# Designing a nanobody against a YecR-like lipoprotein

An aspartate on a helix of this bacterial YecR-like lipoprotein marked the site, where the starting nanobody gathered hydrogen bonds around it. A structure prediction model supplied every structure and binding outcome described here, and none was measured.

Target: MRFSRTFLGLFSVLLLAACATPTTMSATGGSKADGIVEMSYEYGEFQQPVIDPEQGMASAIQRCKAWDYKKAEPFDGGVATCIIPGGLGGCARMRQTISYQCIN

Starting nanobody: QVQLVESGGGLVQTGDSLRLSCAASGRTFSDYAMGWFRQAPGKERELVAAITASGKYTYYADFAKGRFTISRDNAKNMLYLRMSSLKPEDTAVYYCAATPGGPRGLREEYYDYWGQGTQVTVSS

Folding the sequences together gives this model.
Amino acid sequence: MRFSRTFLGLFSVLLLAACATPTTMSATGGSKADGIVEMSYEYGEFQQPVIDPEQGMASAIQRCKAWDYKKAEPFDGGVATCIIPGGLGGCARMRQTISYQCIN
Amino acid sequence: QVQLVESGGGLVQTGDSLRLSCAASGRTFSDYAMGWFRQAPGKERELVAAITASGKYTYYADFAKGRFTISRDNAKNMLYLRMSSLKPEDTAVYYCAATPGGPRGLREEYYDYWGQGTQVTVSS
Repeated sequence: MRFSRTFLGLFSVLLLAACATPTTMSATGGSKADGIVEMSYEYGEFQQPVIDPEQGMASAIQRCKAWDYKKAEPFDGGVATCIIPGGLGGCARMRQTISYQCIN
Repeated sequence: QVQLVESGGGLVQTGDSLRLSCAASGRTFSDYAMGWFRQAPGKERELVAAITASGKYTYYADFAKGRFTISRDNAKNMLYLRMSSLKPEDTAVYYCAATPGGPRGLREEYYDYWGQGTQVTVSS
């Protein structure tokens, strides 16, 4: 009995760790006229995306440099959109999009 | 450059709606990103909402989300702030501000041109 409860506890912790998913942000849109770069990532209903904020910022800066800006900063806190409806929670796959403002 | 004049402020009751306007004159309005700021007595001026030059991207401070709407009409050189469900803590001088096509961040120091402000007072 002690080993089965300990095994169940360890199994639950492993399941939580297996849900964490390293996720890379990629440029998915924007507006050169507005100086805005959109950076996005996607995750499923049972995934916890793990994002490197420095990777997202660095990618946004590279896009801004292609437009002759020097830097970028977040323009908004991000917008979540359900891209595949379903599942028990009503959304099987989410997309998070963060807008970055190009600056000099 | 650009001259900005706010209007539409006044005394209203808690729960009321009010639309602020900002008329822009001078150089091309459509080249400017715009923002609304407010300053309550004894507080620092704070961003309420921002909109990009094209109008495609908007930003709202947390206190404004769901209650306030920023918009622009580039044909009429007008910026608007529609405020609904007003509260006494929204009492402030509201400023229209503009930044040219260079830095377009959300920080107050990025805005080069400012209106004189319009007073909004919300009574309980």

Numbering is sequential along each chain and follows no antibody scheme. The binder's CDR2 loop met that aspartate, D34, along with target I36, E38, F75 and D76, while CDR3 reached target E73 and F75. Each round was compared with the working design, the best so far.

## Round 1: G101P, R104L and G105A

In the binder's CDR3, G101 had no stable contact, R104 grazed target Q101, C102 and I103, and G105 grazed E73, Q101 and I103. Predicted affinity decreased sharply, and the replacements were dropped. No reliable pose emerged. Losing flexible glycines or a charge may have disturbed the loop.

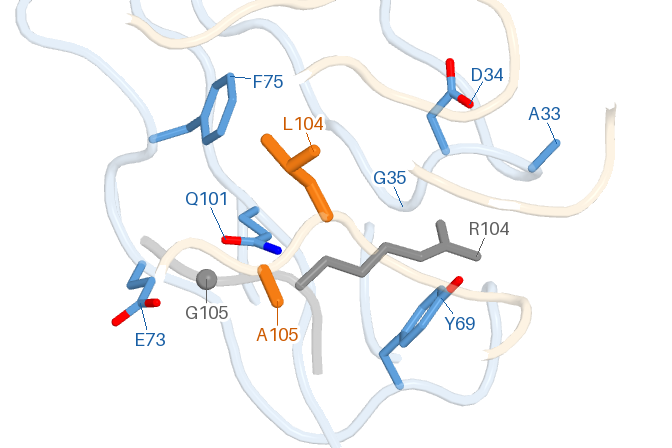
R104L and G105A near target D34, E73 and Q101, with old side chains gray, new ones orange and target residues blue. Dashes in these pictures mark polar contacts in a single prediction; some don't hold up in repeat predictions, and the text doesn't count them.

## Round 2: Y59S

Binder Y59, in CDR2, rested against target F75 and D76. Predicted affinity increased, and S59 entered the working design. The serine still touched F75 and hydrogen-bonded to its backbone, while binder Y110 gained a hydrogen bond to target E73. A short hydroxyl side chain probably reached that backbone more easily than a bulky ring.

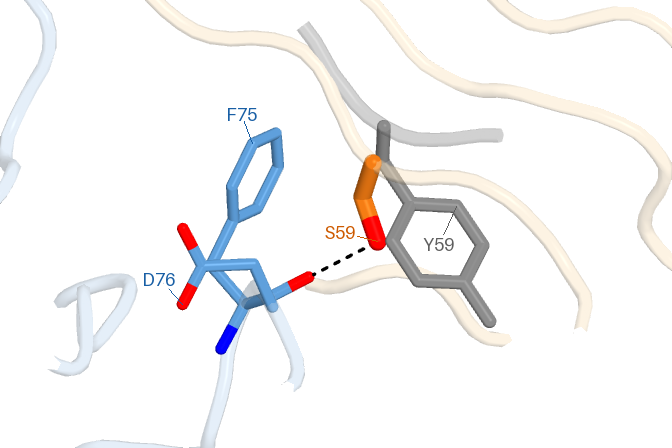
Y59S beside target F75 and D76.

## Round 3: K56R, P103E and Y110V

Binder K56, in CDR2, brushed target D34. In CDR3, P103 skimmed Q101, I103 and N104, and Y110 hydrogen-bonded to E73. Together the replacements increased predicted affinity, and all were kept. R56 formed a salt bridge with target E38, while E103 and V110 made no lasting contact. Arginine's reach toward an acid is a plausible explanation, though it was not tested alone.

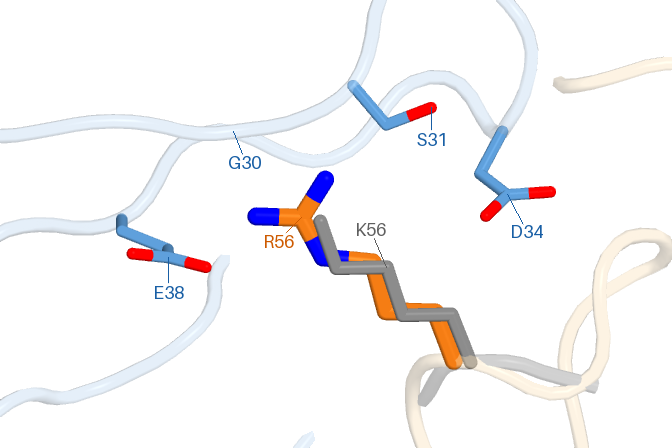
K56R with target G30, S31, D34 and E38.

## Round 4: S54A and G105K

Binder S54, in CDR2, hydrogen-bonded to target D34 through both backbone and side chain, and G105 lay at the fringe of E73 and I103. The pair was discarded after a large decrease in predicted affinity. The model could not place the binder reliably. Alanine lacks the hydroxyl that served D34, but lysine could also have strained CDR3.

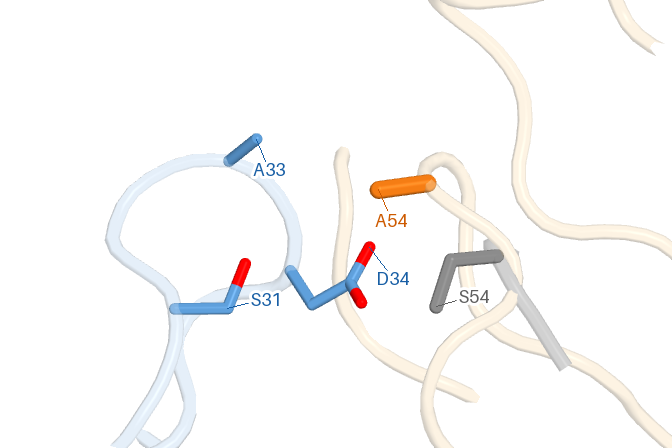
S54A near target S31, A33 and D34.

## Round 5: S59Y, E103P and R104K

Binder S59 bonded to the backbone of target F75, E103 had no stable partner, and R104 grazed E73 and Q101 through I103. Predicted affinity decreased steeply, so the working design stood. P103 settled against target D34, G35 and Q101, and K104 remained peripheral. Y59 regained D76 without the backbone bond, binder A50 lost F75, and the R56 salt bridge disappeared. These CDR2 losses probably outweighed the new contacts.

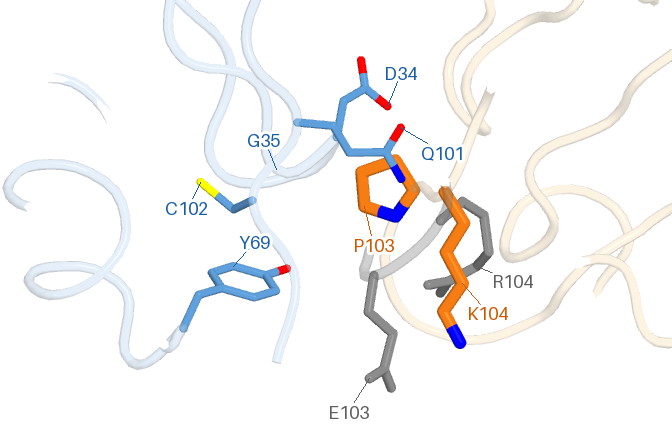
E103P and R104K near target D34, G35 and Q101, with the old binder laid onto the new pose.

## Round 6: R104L

Binder R104 made only glancing contact with target E73 and Q101 through I103. Leucine alone caused a large decrease in predicted affinity and was rejected. No trustworthy pose remained. The arginine's light contacts did not explain this, although the position may need a polar residue. This replacement could have accounted for round 1 by itself.

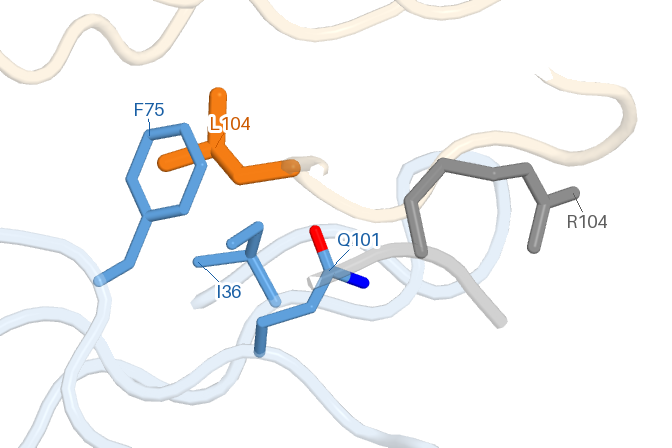
R104L near target I36, F75 and Q101, with the variant laid onto the earlier design's pose.

## Round 7: T58V

Binder T58, in CDR2, lightly touched target F75 and D76. Predicted affinity was essentially unchanged, and threonine stayed. The similarly shaped valine made the same faint contacts, and binder R104 moved against target D34. The hydroxyl at 58 apparently contributed little.

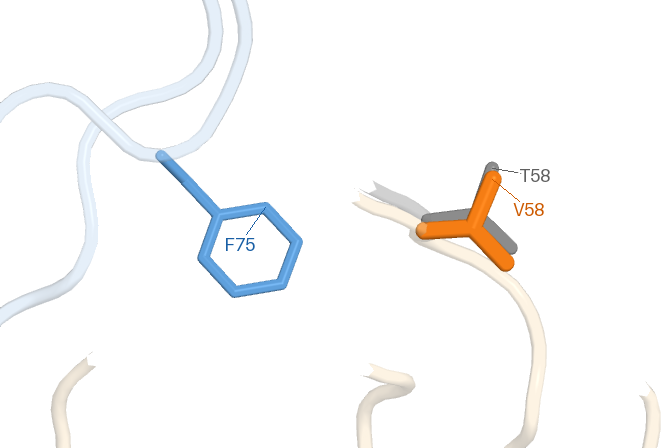
T58V beside target F75.

## Round 8: L106F

Binder L106, in CDR3, lay against target F75 and made a backbone hydrogen bond to E73. With phenylalanine, predicted affinity decreased greatly, so leucine was retained. F106 still met F75 but lacked the bond to E73. The larger, rigid ring may have displaced the loop.

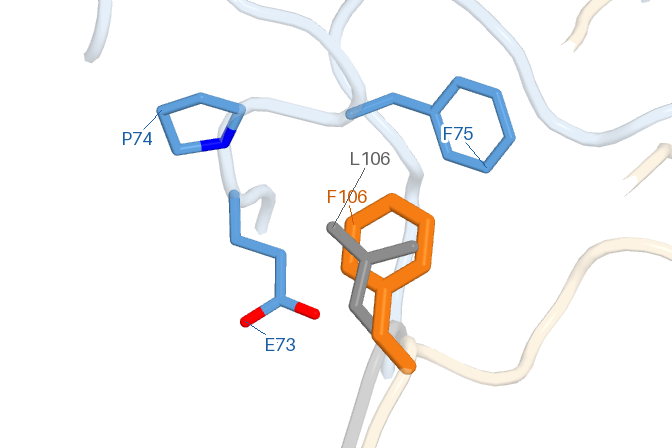
L106F with target E73, P74 and F75.

## Round 9: S54T and E103R

Binder S54 hydrogen-bonded to target D34, while E103 had no steady partner. An increase in predicted affinity brought both replacements into the working design. T54 preserved the bonds and added close packing with D34, which binder R104 also contacted. R103 found no partner. Threonine's extra methyl may have improved the fit, or the charge reversal may have suited this acidic site.

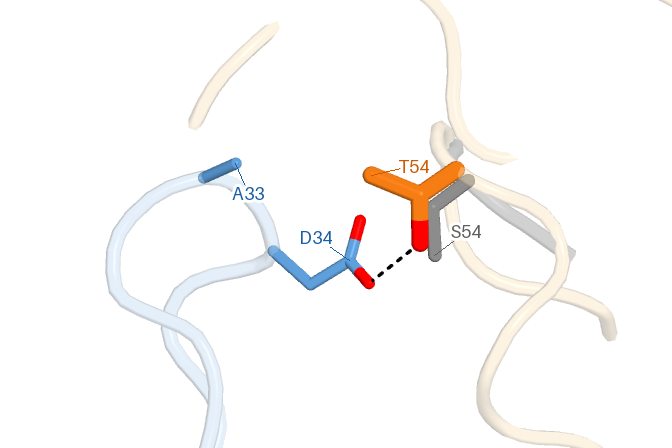
S54T beside target A33 and D34.

## Round 10: T52S, A53W and R104K

In CDR2, binder T52 hydrogen-bonded to target D34 and touched I36 and F75, and A53 bonded to D34 through its backbone. R104 bonded to the D34 backbone and lay against Q101. Predicted affinity decreased sharply, and none was kept. S52 held D34 but lost I36 and F75, W53 pressed against A33 and D34, and K104 merely grazed E73 and I103. Either lost packing or added bulk could have been responsible.

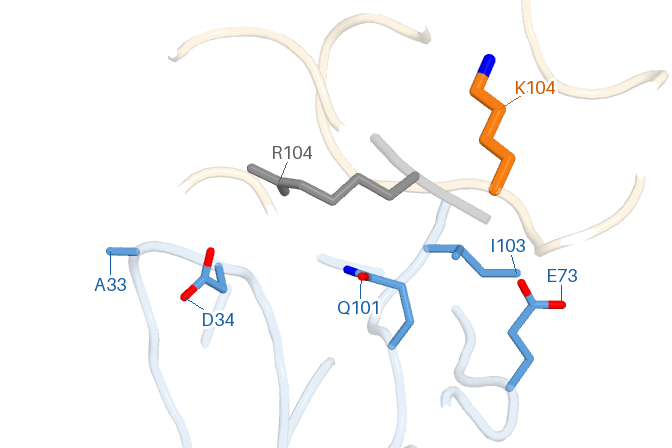
R104K among target A33, D34, E73, Q101 and I103.

## Round 11: T54H, Y57T and G105Y

Binder T54 bonded to target D34, and G105 just reached E73. Y57, in CDR2, spread across G30, S31, D34, I36 and F75 and hydrogen-bonded to E38. The set was abandoned after a large decrease in predicted affinity. The pose became uncertain. Threonine could hardly cover the tyrosine's surface, though the larger residues at 54 and 105 may also have interfered.

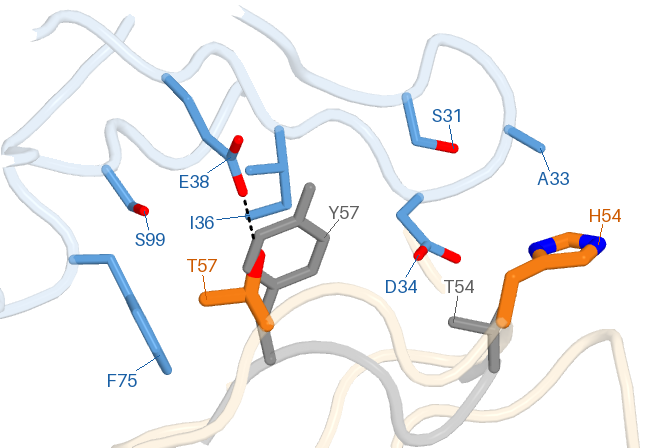
Y57T and T54H near target D34, I36, E38 and F75.

## Round 12: T58V and R104S

Binder T58 skimmed target F75 and D76, while R104 engaged the D34 backbone and Q101. Predicted affinity held about level, and the working design stayed. V58 remained marginal, S104 hydrogen-bonded to target E73, and binder R107 formed a salt bridge with that glutamate. These bonds may have offset the arginine's lost contacts, so a positive charge at 104 seemed dispensable.

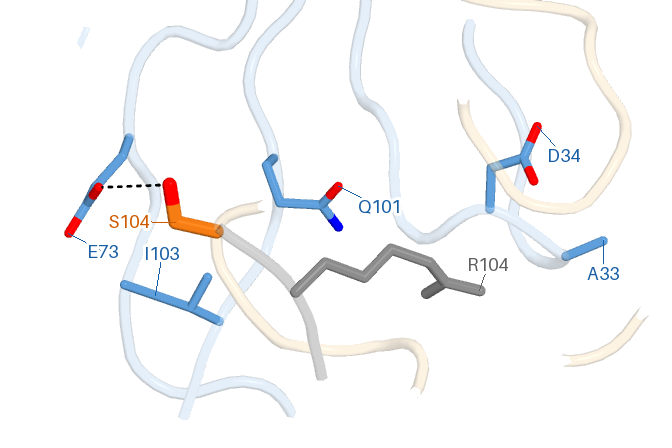
R104S near target D34, E73 and Q101.

## Round 13: T52S, R104K and E109D

Binder T52 contacted target D34, I36 and F75, R104 met D34 and Q101, and E109, in CDR3, had no stable contact. Predicted affinity decreased, and the replacements were set aside. K104 kept the bond to the D34 backbone, D109 stayed unengaged, and binder R107 paired with E73. S52 again lost I36 and F75, suggesting, without isolating it, a role for threonine's methyl.

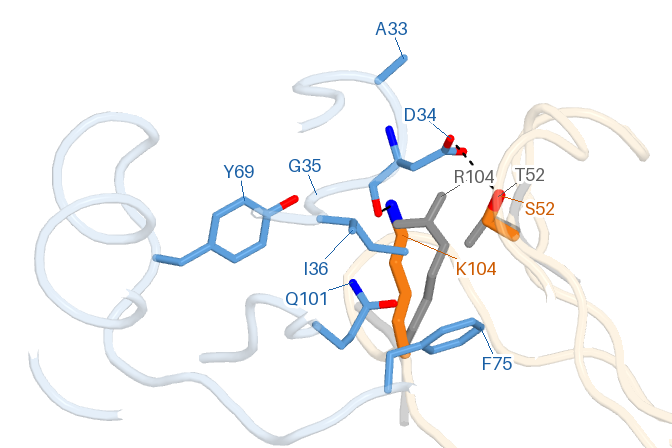
R104K and T52S with target D34, I36, F75 and Q101.

## Round 14: A53W and R104K

Binder A53 offered its backbone to target D34, and R104 contacted D34 and Q101. A steep decrease in predicted affinity ruled out the pair. Yet W53 hydrogen-bonded to D34 and the A33 backbone, and K104 kept the arginine's contacts and added a bond to target Y69. The contacts did not explain the loss.

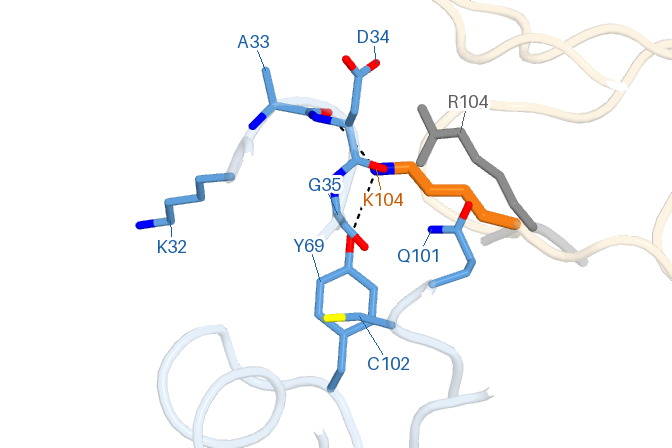
R104K near target D34, Y69 and Q101.

## Round 15: A53W

Binder A53 contacted target D34 through a backbone hydrogen bond. Tryptophan alone decreased predicted affinity greatly, and alanine stayed. W53 again bonded to A33 and D34, but binder R56 lost its salt bridge with E38. Bulk against the helix may have shifted CDR2, and this replacement could have sufficed for the losses in rounds 10 and 14.

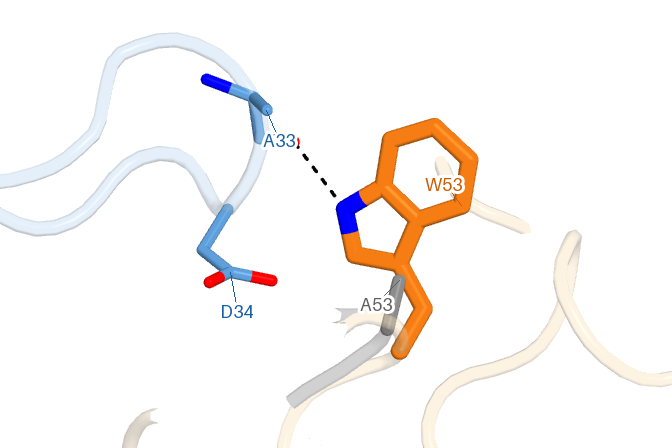
A53W against target A33 and D34.

## Round 16: V110Y

Binder V110 had no lasting contact with the target. Predicted affinity showed no clear change, and valine remained. Y110 recovered its packing and hydrogen bond with target E73, so that contact apparently added little.

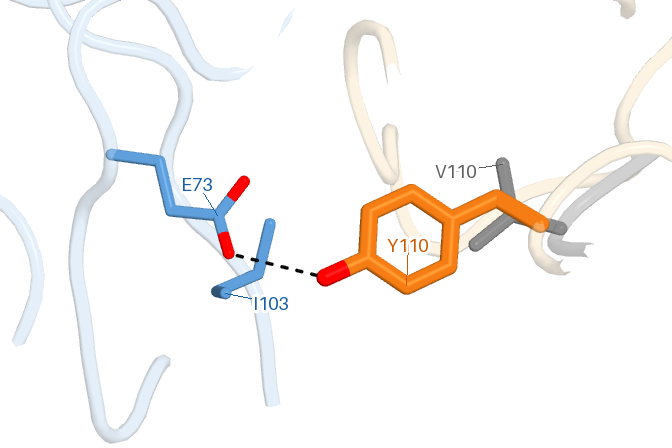
V110Y near target E73 and I103.

## The final design

The best design came from round 9 and carried S54T, K56R, Y59S, P103R and Y110V. Its predicted affinity was greatly increased over the start, and its interface was modelled with confidence.

Final nanobody: QVQLVESGGGLVQTGDSLRLSCAASGRTFSDYAMGWFRQAPGKERELVAAITATGRYTSYADFAKGRFTISRDNAKNMLYLRMSSLKPEDTAVYYCAATPGGRRGLREEVYDYWGQGTQVTVSS

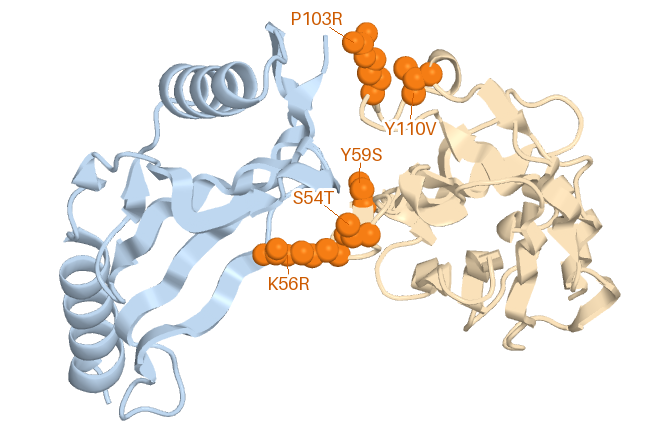
The final complex, with the target pale blue, the binder pale orange and side chains that differ from the start as orange spheres.

## What this target wants from a binder

The predictions favored an interface carried by CDR2. Target D34 was best served by hydrogen bonds from binder T52, T54 and the backbone of a small residue at 53. Target E38 paired with R56 and with Y57, whose ring also covered I36 and F75. Several of these preferences rested on combined replacements.

Around target F75, the predictions favored a short hydroxyl side chain at binder 59 and leucine at 106, with A50 and T52 packing alongside. Binder 104 accepted arginine or serine, whereas the replacements at 58 and 110 mattered little.

They disfavored tryptophan at 53, leucine at 104 and phenylalanine at 106, each tested alone. Replacing G105 always accompanied a large predicted decrease, but never in isolation. Added contacts were no guarantee of increased predicted affinity.